# Fitting a helical minibinder to a transglycosylase domain

A tryptophan in a surface loop of the target, flanked by acidic residues, meets three phenylalanines of the starting binder. The target is a transglycosylase SLT domain-containing protein from an Acidimicrobiia bacterium, and its partner is a minibinder of 70 residues.

Target sequence: MSAVMLGALSYMSASSQSIYPAEVERWRALVLEVFPEDEVHDVLSVMECESYGDPSVRYMEEWGQESVGLLQINEGWLTGWGDEEWAVRGHDGQSVNLEDPSTNLRAAAFIRHYERVNEKDDWSQWACQP

Starting binder sequence: NMGDAFKNKSPEEREVFAKAFLSYLTMNFDLADFGLEEDEEFKGLTPYERMAKAVDIALEEAKKKREAEQ

The predicted pose of the binder on its target:
């Protein structure tokens, strides 16, 4: 007897089988460590579209900076897009690896809050929308 | 583009974002860097919620200082 056939367990039993590919679903626990539980669906939805759960994917933008990893974080956030104060502090003396899943997710969480502070949609920095 | 996101911020506001971003990414986030104490308002918050709350407070202070100088 499958949980789907029972219906009485509500939609939660169907959700435990995930609507995301295994490549994406593997990151759910890490996403829960970074984002509130009620945002996990949106994060996984964007992740599927951006990278299909591959933390090593890179896309070269027209300006020669790459978007990196699970949530396709643009390296400009590390270099400061010409803001020498930000770029020096973000590069000098530190190794930040956006291919690291935890680092990538934390960057996404920060950027999402940055957009909220600027009164924009939380996901306005992503082409893929939840 | 992302570069334009910083051009409309005062130097004080940009410093808040730069410190928060780098420290949060490297797991070195410290409320003391923002003049804040670990008290009840931060109890039970996740690392993300702590970062977000601290940034909101520090930005409000930066805005107040800018307005007071005008």

Every structure and binding outcome here is computed rather than measured.

That tryptophan, W86, forms an aromatic patch with target residues W77, W81, F110 and Y114. The binder's first two helices cover this patch, while its third passes over target residues P36, H113 and V117. Each variant is made from the best design so far.

## 1. F to W at position 21

In the prediction, F to W at position 21 appears inconsequential for binding. Binder F21, in helix 2, sits among target residues W77, W86, A107 and F110. Tryptophan keeps these neighbours, reaches I111 and forms a hydrogen bond to the backbone of W77. The pocket seems to accept the larger ring without rewarding it, and F21 stays.

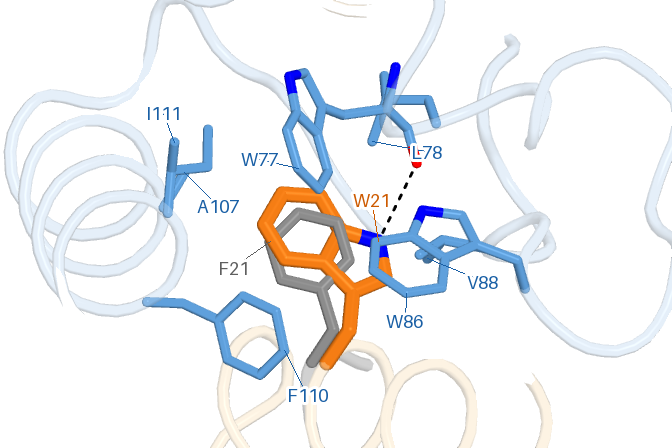
F to W at position 21, with the old side chain gray, the new one orange and target residues, including W77, W86 and F110, blue. In every panel, a dashed line is a polar contact in that particular model; only those that persist from model to model count as bonds in the text.

## 2. L to M at position 25

The model's output for L to M at position 25 is essentially unaltered binding. This helix 2 leucine rests against target residues R106 and A107, with a backbone hydrogen bond to R106. Flexible methionine keeps A107 but trades R106 for L78, V96 and T103. The exchange may simply balance out, and leucine is retained.

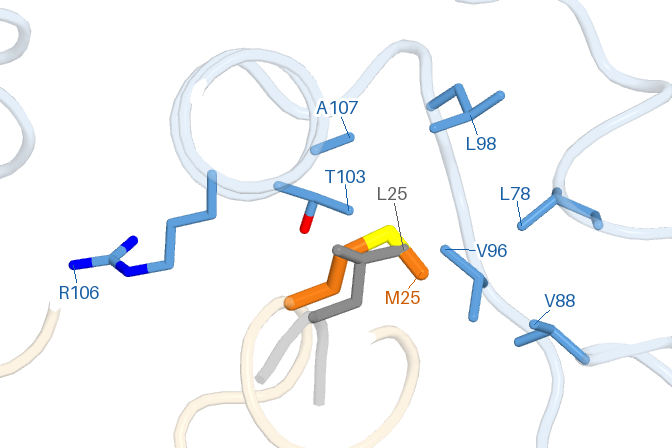
L to M at position 25, with target residues L78, V96, T103, R106 and A107.

## 3. L to F at position 25

Predicted engagement of the target wanes sharply with L to F at position 25. The ring still touches target residues R106 and A107 and adds L78, but binder positions 24 and 25 both lose their backbone hydrogen bonds to R106. Binder F21 also leaves A107, although Y24 gains the target's F110. A rigid ring probably displaces this end of helix 2, and the replacement is dropped.

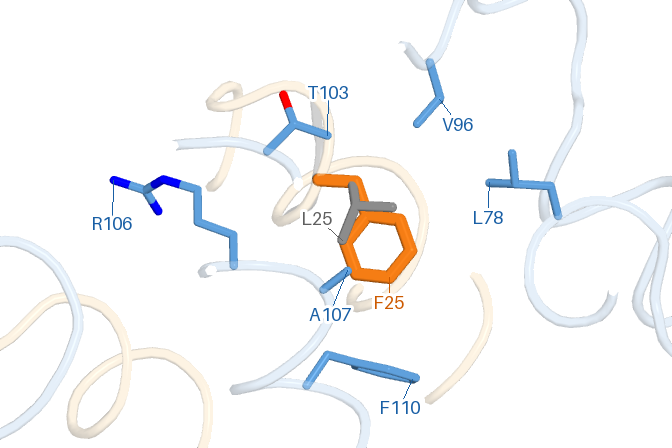
L to F at position 25, with target residues L78, R106, A107 and F110.

## 4. M to T at position 51

M to T at position 51 appears to matter little for modelled binding. Binder M51 reaches from helix 3 to the target's F110, whereas the shorter threonine finds no lasting partner. Meanwhile, helix 2 loses some contact with target residue R106 and gains G90 and A109, perhaps in compensation. The starting design remains the best so far.

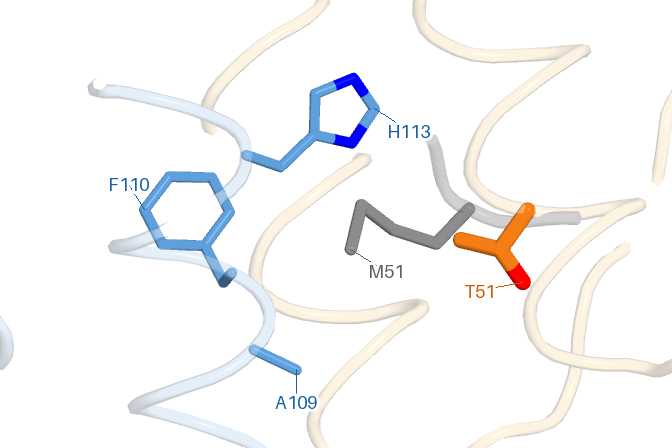
M to T at position 51, with target residues A109, F110 and H113.

## 5. L to W at position 25

For L to W at position 25, the model indicates greatly impaired binding. The variant cannot be placed reliably on the target, so its contacts are unknown. Since methionine is tolerated and phenylalanine is not, the space beside target residues R106 and A107 probably suits aliphatic chains better than bulky rings. L25 stays.

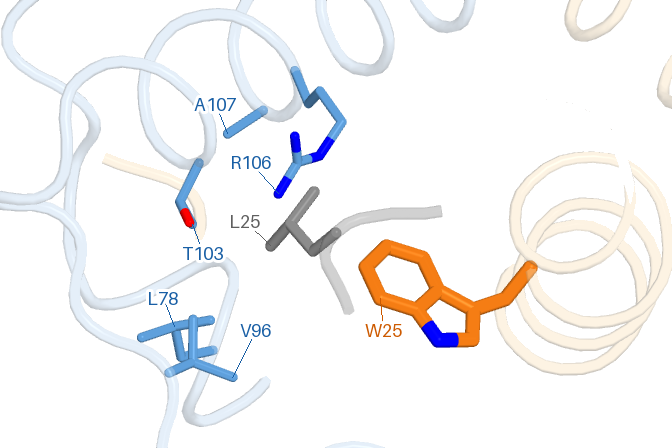
L to W at position 25, laid onto the earlier design's pose beside target residues L78, R106 and A107.

## 6. K to H at position 9

Computed engagement intensifies with K to H at position 9. In the loop between helices 1 and 2, lysine forms a hydrogen bond to the target's N118. Histidine instead bonds to the target's Y114 and lies against it, while binder L25 gains contact with T103. A compact polar ring may suit tyrosine by offering packing and hydrogen bonding together. H9 is carried forward.

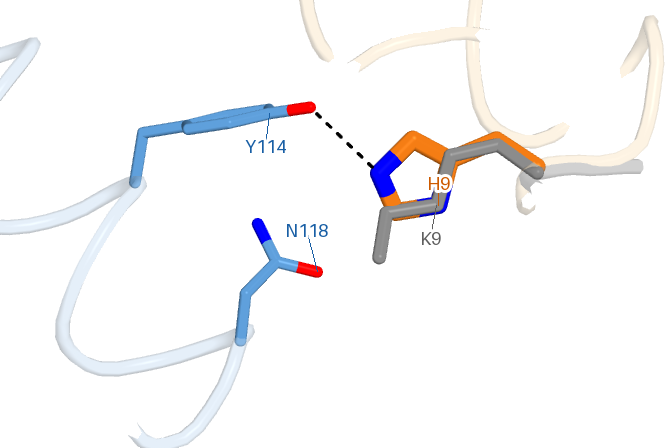
K to H at position 9, with target residues Y114 and N118.

## 7. A to V at position 18

A to V at position 18 appears neutral for predicted binding. This helix 2 alanine touches target residues W86 and R89, whereas valine touches W86 and V88. Binder R14 gains a salt bridge to E85 and binder Y48 a hydrogen bond to R112, but F21 loses the target's W86. These changes may cancel, and alanine is kept.

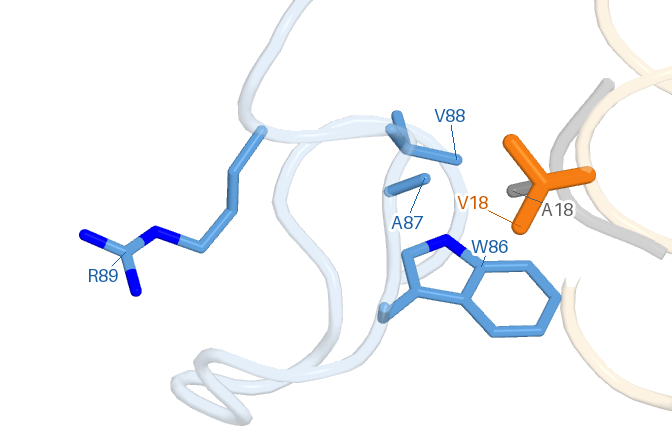
A to V at position 18, with target residues W86, V88 and R89.

## 8. F to W at position 21, alongside H9

The model's output for F to W at position 21, now with H9 present, is again about the same binding. Tryptophan preserves the phenylalanine's contacts and bonds to the target's W77 backbone. Elsewhere, binder L25 gains V96 and binder A18 loses R89. The extra hydrogen bond brings no clear advantage in either background, so F21 remains.

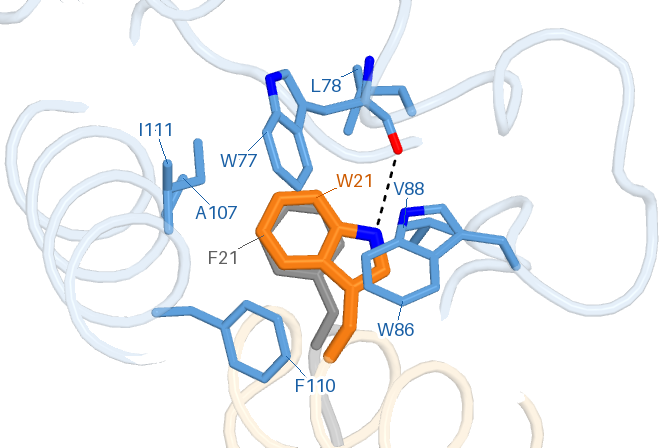
F to W at position 21, with target residues W77, W86, A107 and F110.

## 9. F to L at position 6

Modelled engagement persists largely unchanged with F to L at position 6. In helix 1, phenylalanine meets target residues G80, W81 and W86. Leucine keeps both tryptophans and exchanges G80 for Y114, suggesting that a hydrophobic side chain can serve here without being aromatic. The replacement is not adopted.

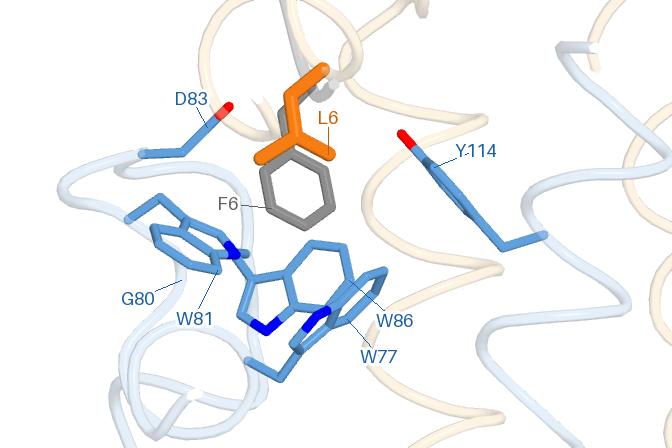
F to L at position 6, with target residues G80, W81, W86 and Y114.

## 10. K to D at position 19

K to D at position 19 appears detrimental to predicted binding. This helix 2 lysine lies against the target's R89, and aspartate keeps that contact while adding a salt bridge. The contacts do not explain the decline. One possibility is that aspartate, a poor helix former, costs more than the charge pair returns. K19 stays.

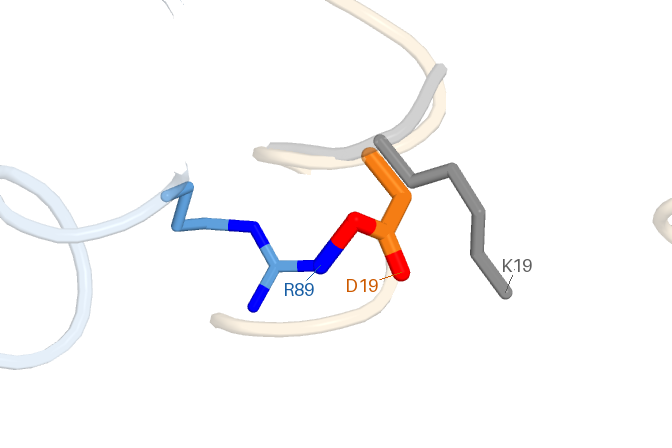
K to D at position 19, with target residue R89.

## 11. E to Y at position 15

For E to Y at position 15, the model indicates little change in binding. The helix 2 glutamate forms a salt bridge with the target's R89, whereas tyrosine only grazes the target's E85. Binder A5 loses Y114, but binder M2, F6 and P11 gain contacts that may offset the losses. Glutamate is retained.

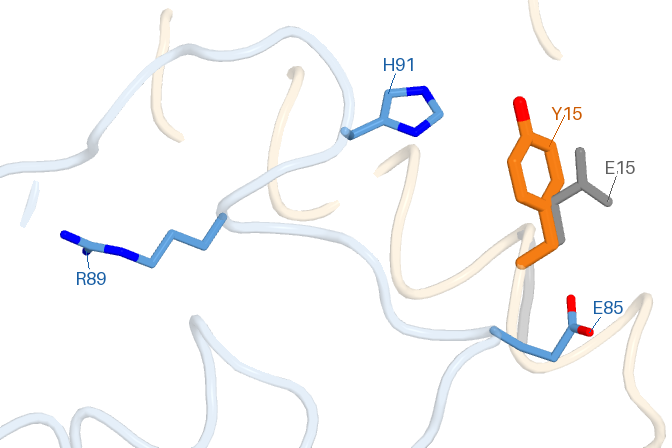
E to Y at position 15, with target residues E85, R89 and H91.

## 12. Y to G at position 24

Predicted engagement wanes with Y to G at position 24. Near the end of helix 2, tyrosine leans on the target's R106 and makes a backbone hydrogen bond to it. Glycine loses the bond and nearly all the contact, and binder A5 leaves the target's Y114. Removing the side chain probably both uncovers R106 and loosens the helix. The variant is set aside.

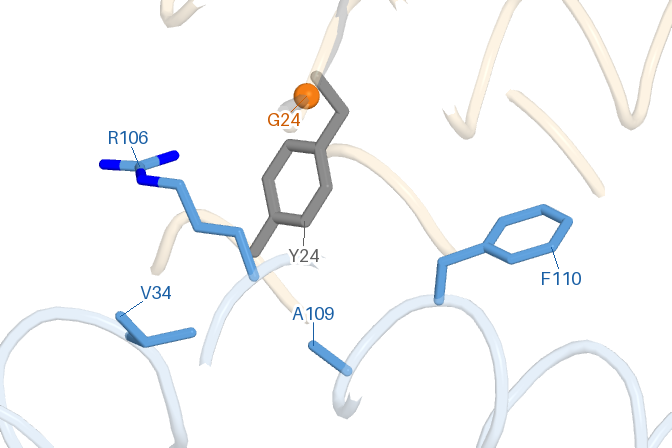
Y to G at position 24, with target residues V34, R106 and F110.

## 13. Y to M at position 24

Y to M at position 24 appears beneficial to modelled binding. Methionine preserves both the packing and the backbone hydrogen bond at the target's R106, and binder F21 now reaches L78. Binder F17 and A20 gain V117 and F110 respectively, but they do so with glycine too, so those gains alone cannot explain the result. A flexible, helix-favoring chain may fit better along the arginine. M24 joins H9 in the best design so far.

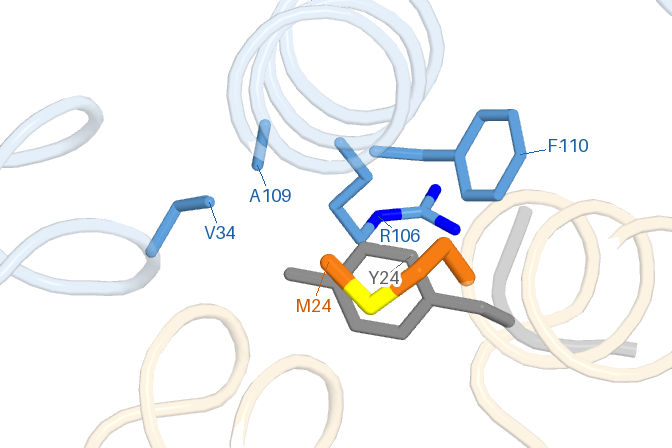
Y to M at position 24, with target residues R106, A109 and F110.

## 14. A to K at position 18

The model's output for A to K at position 18 is practically unaltered binding. Like alanine, lysine touches the target's W86, and it adds a hydrogen bond to the E85 backbone. Together with the valine result, this suggests spare room that there is little benefit in filling. A18 stays.

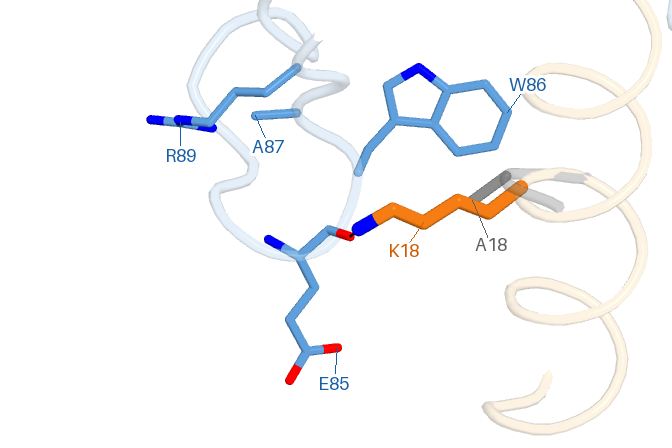
A to K at position 18, with target residues E85 and W86.

## 15. R to K at position 14 and F to V at position 17

Computed engagement falls steeply with R to K at position 14 and F to V at position 17, both in helix 2. Arginine forms salt bridges with target residues D83 and E85, while lysine keeps only E85. Phenylalanine spans target residues W86, F110, Y114 and V117, while the smaller valine misses V117. Binder T46 also loses the target's V34, F35 and P36. Reduced charge pairing, looser packing or both could be responsible, and neither replacement is kept.

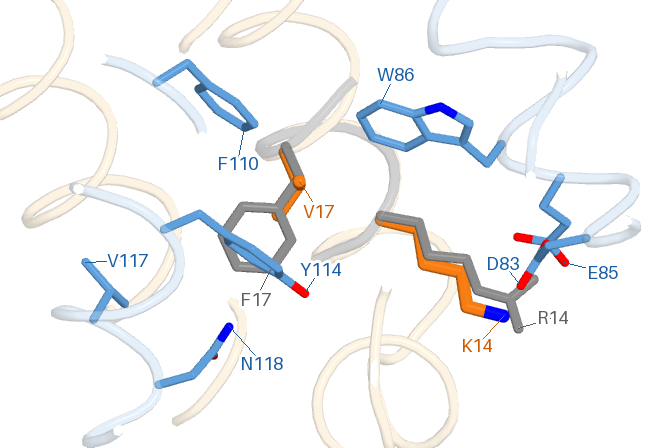
R to K at position 14 and F to V at position 17, with target residues D83, E85, W86, F110 and V117.

## 16. M to G at position 27 and A to S at position 52

Together, M to G at position 27 and A to S at position 52 appear beneficial to predicted binding. In the loop after helix 2, glycine gives up most of methionine's contact with the target's R106. In helix 3, serine keeps alanine's packing and backbone hydrogen bond to the target's H113 and adds a side-chain hydrogen bond to it. The new hydroxyl, a freer loop or both may help, but no variant separates them. Both replacements are kept.

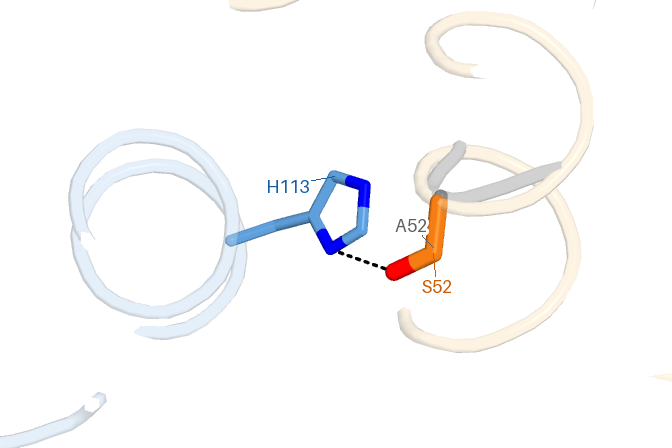
A to S at position 52, with target residue H113.

## The resulting design and what the target wants

The best design overall carries H9, M24, G27 and S52. It is predicted to bind far better than the starting design, with a confidently modelled interface.

Final binder sequence: NMGDAFKNHSPEEREVFAKAFLSMLTGNFDLADFGLEEDEEFKGLTPYERMSKAVDIALEEAKKKREAEQ

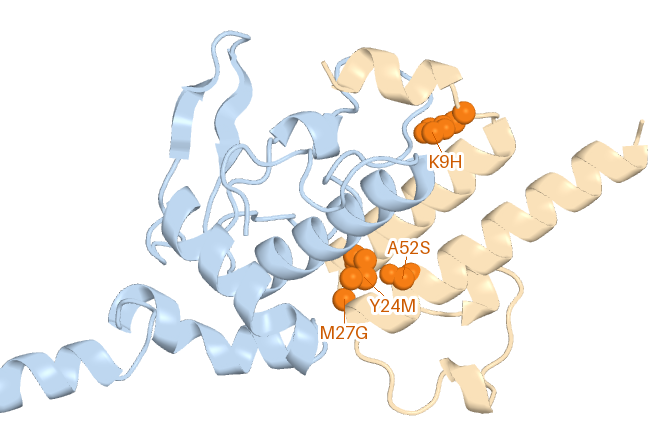
The final complex, with the target pale blue, the binder pale orange and the side chains that differ from the start as orange spheres.

The predictions favor a hydrophobic face, formed by binder positions 6, 17 and 21, over the target's aromatic patch around W86. Position 6 accepts phenylalanine or leucine, and position 21 phenylalanine or tryptophan. Beside the target's R106, they favor methionine at 24 and leucine or methionine at 25.

Around this core, they favor histidine at 9 against the target's Y114 and, as a pair, glycine at 27 with serine at 52, the latter facing H113. Binder R14, near the target's acidic loop, and F17 are best kept together.

The changes they disfavor are aromatic rings at 25, glycine at 24, aspartate at 19, and lysine at 14 combined with valine at 17. As positions 18, 19 and 21 show, an added hydrogen bond or salt bridge does not by itself improve predicted binding.